The target is an OB-fold nucleic acid binding domain-containing protein from Flavobacteriaceae: MEAKPEVYLNAETLISHFKNKDENFLEAEKIVSIEGTIKEINSLNNRMTILLEGGVDESACVICDMQTDQTKGLKKFKPKDTIRLKGVFKGFLKDAIFLNCVISQRKINE

The starting antibody Fv, with its heavy chain (HC) and light chain (LC) each numbered sequentially: VH: EVQLQQSGPELVRPGASMKISCKASGYTSSFYYMNWVKQSHGKNLEWIGLILSIIEFTSYNQKFKGKATLTVDKSSSTAYMELLSLTSEDSAVYYCARDTSDNYRTYIMDYWGQGTTLTVSS VL: QAVVTQESALTTSPGETVTLTCRSSTGAVTTSNYVNWVQEKPDHLFTGLIGGTSNRFPGVPARFSGSLIGDKAALTITGAQTEDEAIYFCALFSITNNVFGGGTKLTVL

Co-folded model of the target and the binder:
């Protein structure tokens, strides 16, 4: 994914808006730079998925489906690290869903 | 109206594997969570896991990791659950349940399949 | 692991208002638990009633309502009907963990 982000967001901010029923906060298919704290890193055959925390005591999260060429870059990350991803927003079912994600820029937590 | 049609009842031997299908019909979005639930005789419902249709993201109850595998065939609008290394403790009724396509605020289990009875006997 | 507790049985009469509750062992139930209520009728007939604490599914009668009362989730049936005799399950949902209650058998006499 080489397209420039249209929007720059924090994961907690995105989840907060949708929880407050601001359903027009972000339209589907927008390319977004999303930053957040890693809650979980899941491997499925051929694919990795990153869950970003939605906030303190918040069960909703940001689900990021990573492009397959991102696997090496993700090996150095673990839960509680801060990461910035770029991806296509697909919608909010109960969690925010992003596809075709790549690592764009990493912030050091602290 | 969305309807979920599950595959029919199964009688299998211990140690075997089996796959339950759950096919959606009627008008529905391809963007949903499909949940799978176990109901044992005289026991509470147990959540097995879910699959997000568009990316095959799966989340499992820890109890069922290694027992159940969830997949989706997008072209046929069919979700599957495979149960491995079956024992008598796996004998139960299994359900698929999914959200509405138009309510992205929740994963709501408003549409349930009719259930698939699995009997594991030697 | 969280334990979700419901009344094992409740009895009501046609026309009465009855409230079923759903308590979590891990703390107060909040909107972040995305509470779901499901009805089971004979022959394993499951129907969703309420999602996201209070959102009634299309086609569900208006007499069913969901709310939070104190630290618990609640399903209220305002003007119970004989056809409401069923088992009612609550569930606390997240993407990584979902827990069902033991179910409440509602009898309508």

All structures and effects on binding here are computed estimates, untested by experiment.

Step 1. What is the predicted consequence of HC I55V for target engagement?

Result: Probably weaker engagement, so the starting design stays as the reference, the best design so far. HC Ile55, in CDR-H2, rests against target Asp65. Valine keeps that contact and adds target Leu99, so the contacts alone don't explain the decline. Being one carbon smaller, it may fill the space less well.

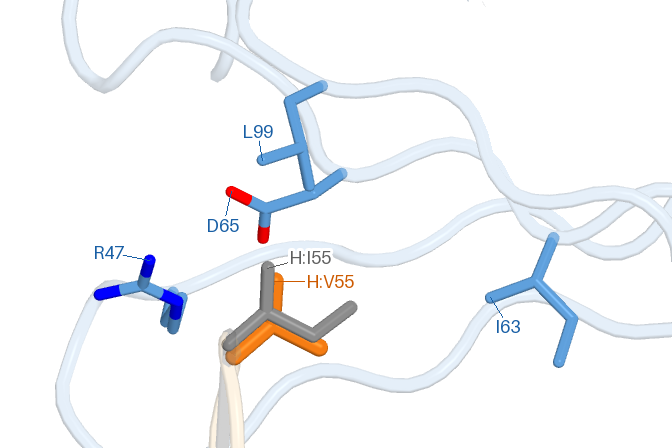
HC I55V, with the old side chain in gray, the new one in orange, and target Arg47, Ile63, Asp65 and Leu99 in blue. Throughout, dashed lines are the polar contacts of just the one model drawn; a bond that most other predictions lack is treated as absent in the text.

Step 2. Tighter or looser binding after HC Y104G?

Result: Neither, really, in the prediction, and the reference stands. In CDR-H3, HC Tyr104 lies against target Phe92 and Leu93, with a backbone-to-backbone hydrogen bond to the latter. Glycine only grazes target Glu23. However, HC Thr106 now hydrogen bonds to the target's Leu93 backbone and HC Ile54 meets target Lys90, which may offset the missing ring.

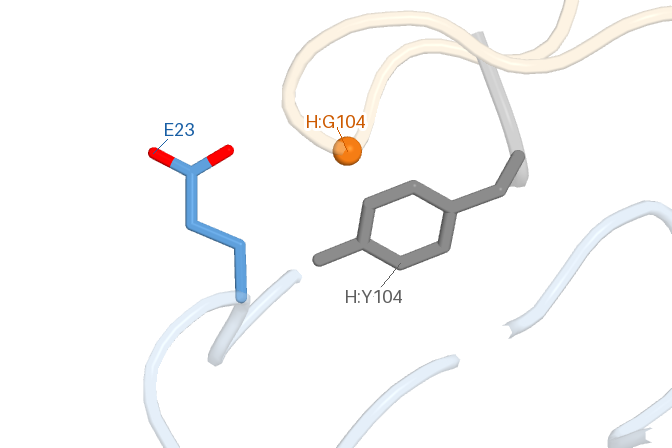
HC Y104G beside target Glu23, with the old binder laid onto the new pose.

Step 3. Can the HC I55K variant out-bind the reference?

Result: No, it is predicted to fall far short. Since isoleucine touches target Asp65, a lysine here might seem to offer a salt bridge, but the variant has no reliably modelled pose. Burying a long, charged side chain may cost more than any such pairing returns.

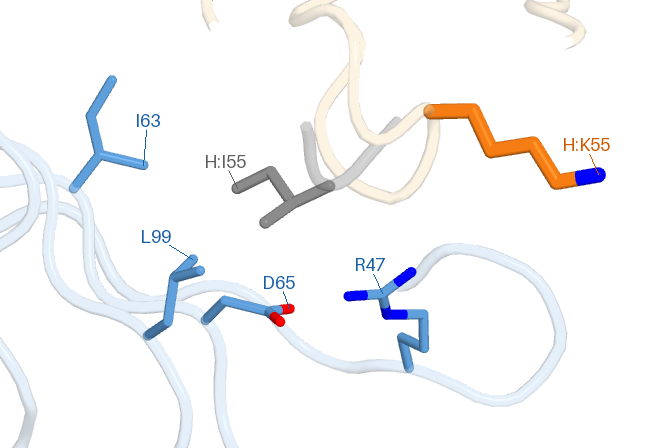
HC I55K laid onto the reference pose, near target Arg47, Ile63, Asp65 and Leu99.

Step 4. How is HC I55Y expected to affect target engagement?

Result: Probably much weaker engagement. An aromatic ring replaces the compact side chain beside target Asp65, and the binder's placement becomes uncertain. Tyrosine is plausibly too bulky for the spot.

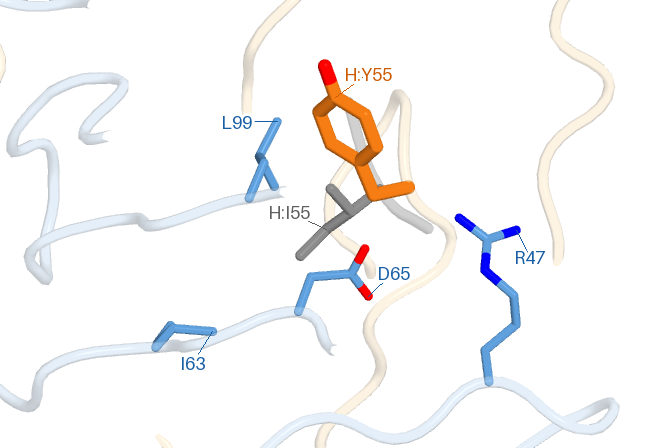
HC I55Y with target Arg47, Ile63, Asp65 and Leu99.

Step 5. Does HC F57V make binding tighter or looser?

Result: Far looser, by prediction. HC Phe57, in CDR-H2, spans target Thr49, Leu51 and Ile63, a largely nonpolar patch on the strands. Valine yields no dependable pose. It is hydrophobic too, but probably too short to cover that surface.

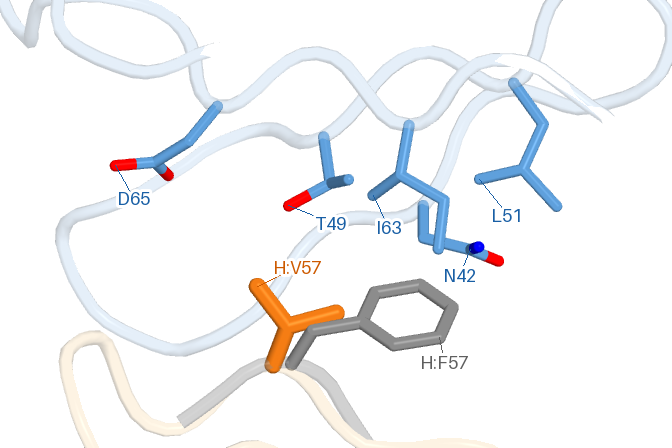
HC F57V laid onto the reference pose, near target Asn42, Thr49, Leu51, Ile63 and Asp65.

Step 6. Can HC I55W bind more strongly than the reference?

Result: No, its computed binding falls far short. Isoleucine's contact with target Asp65 gives way to a complex too uncertain to interpret. With smaller, charged and aromatic replacements all behind, this position seems to suit a medium-sized aliphatic side chain.

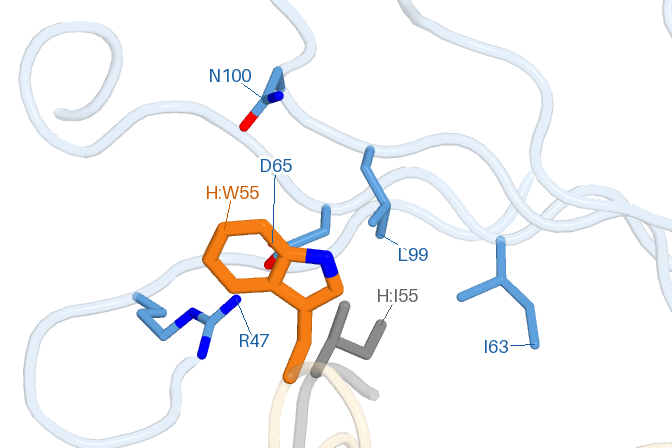
HC I55W laid onto the reference pose, near target Arg47, Ile63, Asp65, Leu99 and Asn100.

Step 7. What should HC Y32P do to target engagement?

Result: Much weaker engagement is predicted. HC Tyr32, in CDR-H1, only brushes target Leu93, yet the proline variant cannot be placed with confidence. So small a contact hardly explains that. Proline restricts the backbone and removes its amide hydrogen, which could displace the neighbouring HC Phe31 and Tyr33.

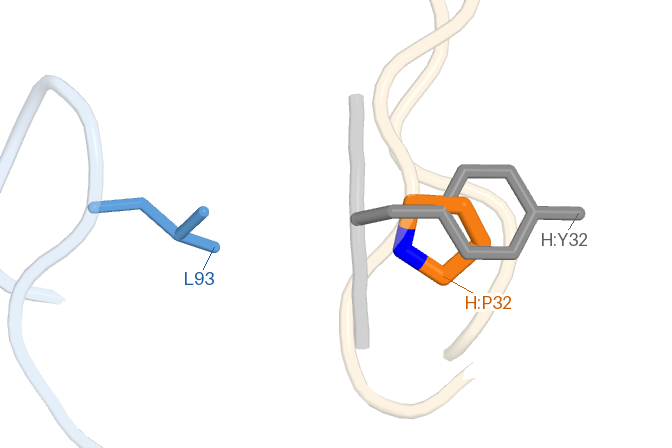
HC Y32P beside target Leu93.

Step 8. Tighter or looser binding after HC Y33N?

Result: Far looser, as modelled. HC Tyr33 does two jobs from CDR-H1, leaning on target Leu93 and hydrogen bonding to target Asp95. No trustworthy pose emerges with asparagine, which can form hydrogen bonds but probably lacks the reach and nonpolar surface needed.

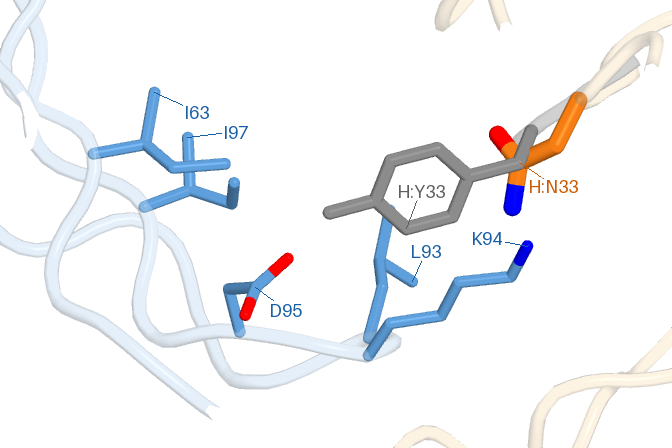
HC Y33N with target Ile63, Leu93, Lys94, Asp95 and Ile97.

Step 9. Can the HC Y33I variant out-bind the reference?

Result: No, it is expected to fall far short. Isoleucine could in principle cover target Leu93, but its side chain cannot hydrogen bond to target Asp95, and the pose is again unresolved. Together, the two edits suggest that tyrosine's combination of ring and hydroxyl matters.

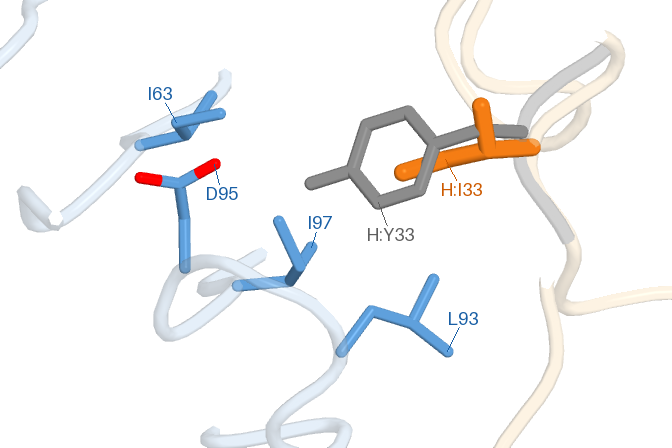
HC Y33I with target Ile63, Leu93, Asp95 and Ile97.

Step 10. What is the predicted effect of HC F31N on engagement?

Result: Probably much weaker engagement. HC Phe31, in CDR-H1, sits against target Lys90, Leu93 and Ile97. Asparagine leaves the binding mode in doubt, perhaps because a small polar amide is a poor partner for so much hydrocarbon.

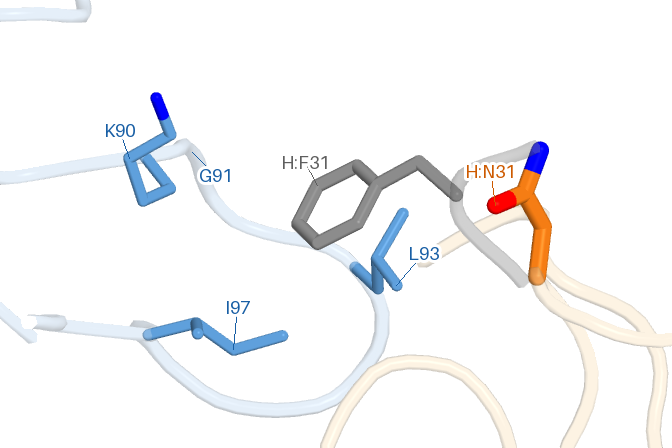
HC F31N with target Lys90, Gly91, Leu93 and Ile97.

Step 11. Is binding tighter or looser with HC F57T?

Result: Far looser, in the prediction. The ring over target Thr49, Leu51 and Ile63 is gone, and no convincing pose remains. Threonine resembles valine in shape but is more polar, so their shared outcome points to the loss of phenylalanine's broad face.

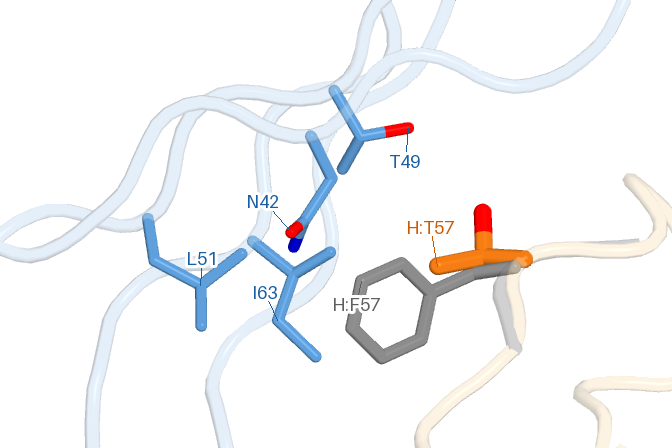
HC F57T laid onto the reference pose, near target Asn42, Thr49, Leu51 and Ile63.

Step 12. Can HC F31L bind more strongly than the reference?

Result: Yes, by a large predicted margin, and it becomes the new reference. Leucine keeps phenylalanine's contacts with target Lys90, Leu93 and Ile97 and adds target Gly91. Elsewhere, LC Ser32 and Tyr34 settle against target Glu58, the tyrosine also hydrogen bonding to it, while HC Tyr104 loses its packing with target Leu93. Unlike asparagine, leucine trims the side chain while staying nonpolar, which may let the whole Fv seat better.

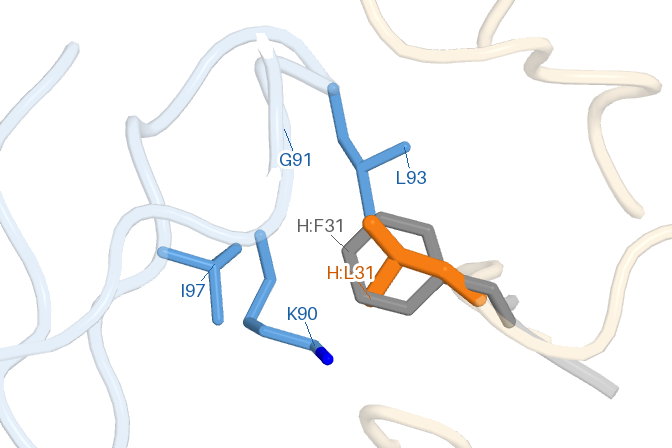
HC F31L with target Lys90, Gly91, Leu93 and Ile97.

Step 13. How is adding LC I95F expected to change engagement?

Result: Probably stronger engagement, so the edit joins HC F31L in the reference. LC Ile95, in CDR-L3, touches target Ile63 in the starting design but target Asp57 by this step. Phenylalanine merely skims target Ser59, which doesn't explain the gain. The benefit may be indirect, as HC Ile55 picks up target Leu99 and LC Ser32 forms a backbone-to-backbone hydrogen bond with target Ser59.

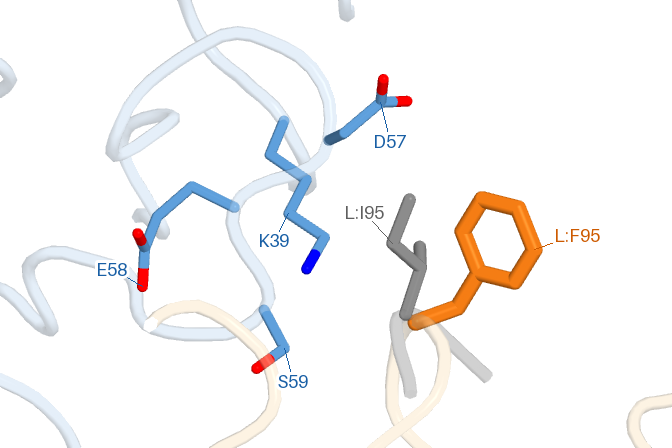
LC I95F with target Lys39, Asp57, Glu58 and Ser59.

Step 14. Tighter or looser binding after adding HC S53V?

Result: Tighter, as modelled, and the edit is kept. Neither serine nor valine at this CDR-H2 position makes steady contact with the target. Elsewhere, HC Leu31 regains target Ile97, a contact absent just before this step, HC Phe57 adds target Asn42, and HC Ser101 hydrogen bonds to the target's Phe92 backbone. Meanwhile HC Ile54, HC Ile55 and LC Thr31 let go of target Lys90, Leu99 and Lys19, respectively. Valine may adjust the loop's shape, though this mixed exchange leaves the cause open.

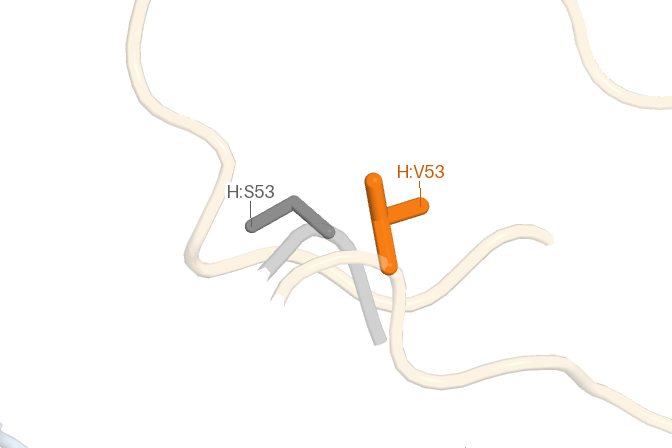
HC S53V, with no target residue close enough to be drawn.

The best design overall carries HC F31L + HC S53V + LC I95F and is predicted to bind far better than the start, with a confidently modelled interface: VH: EVQLQQSGPELVRPGASMKISCKASGYTSSLYYMNWVKQSHGKNLEWIGLILVIIEFTSYNQKFKGKATLTVDKSSSTAYMELLSLTSEDSAVYYCARDTSDNYRTYIMDYWGQGTTLTVSS VL: QAVVTQESALTTSPGETVTLTCRSSTGAVTTSNYVNWVQEKPDHLFTGLIGGTSNRFPGVPARFSGSLIGDKAALTITGAQTEDEAIYFCALFSFTNNVFGGGTKLTVL

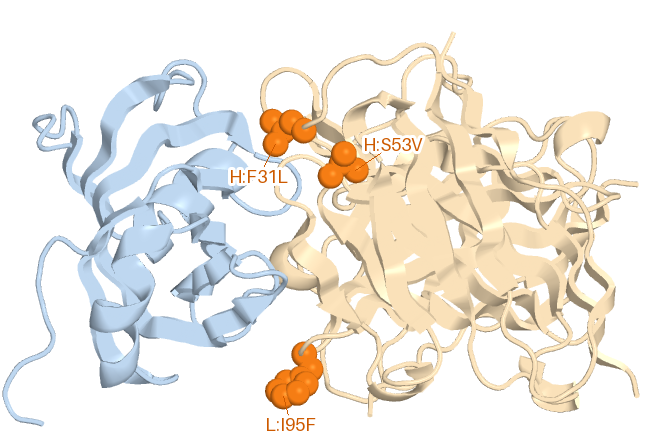
The whole final complex, with the target in pale blue, the binder in pale orange and the side chains of HC F31L + HC S53V + LC I95F as orange spheres.

What does this target want from a binder? The predictions favor closely fitted nonpolar side chains on the heavy chain. They prefer leucine at HC 31 against target Gly91, Leu93 and Ile97, isoleucine at HC 55 beside target Asp65, and a broad phenylalanine ring at HC 57 across target Thr49, Leu51 and Ile63. At HC 33 they favor tyrosine, which both covers target Leu93 and hydrogen bonds to target Asp95.

HC Leu52 and Ile54 extend the nonpolar surface, and LC Ser32 and Tyr34 hydrogen bond to target Glu58, though no edit tests these positions. HC Val53 and LC Phe95 appear to help indirectly. HC Tyr104 makes wide contact in the final model, yet glycine there roughly ties in the starting design, so contact alone is a poor guide to importance.

The predictions argue against asparagine at HC 31, proline at HC 32, asparagine or isoleucine at HC 33, and small branched residues at HC 57. At HC 55, they disfavor shortening to valine and, much more strongly, introducing lysine or a large aromatic ring.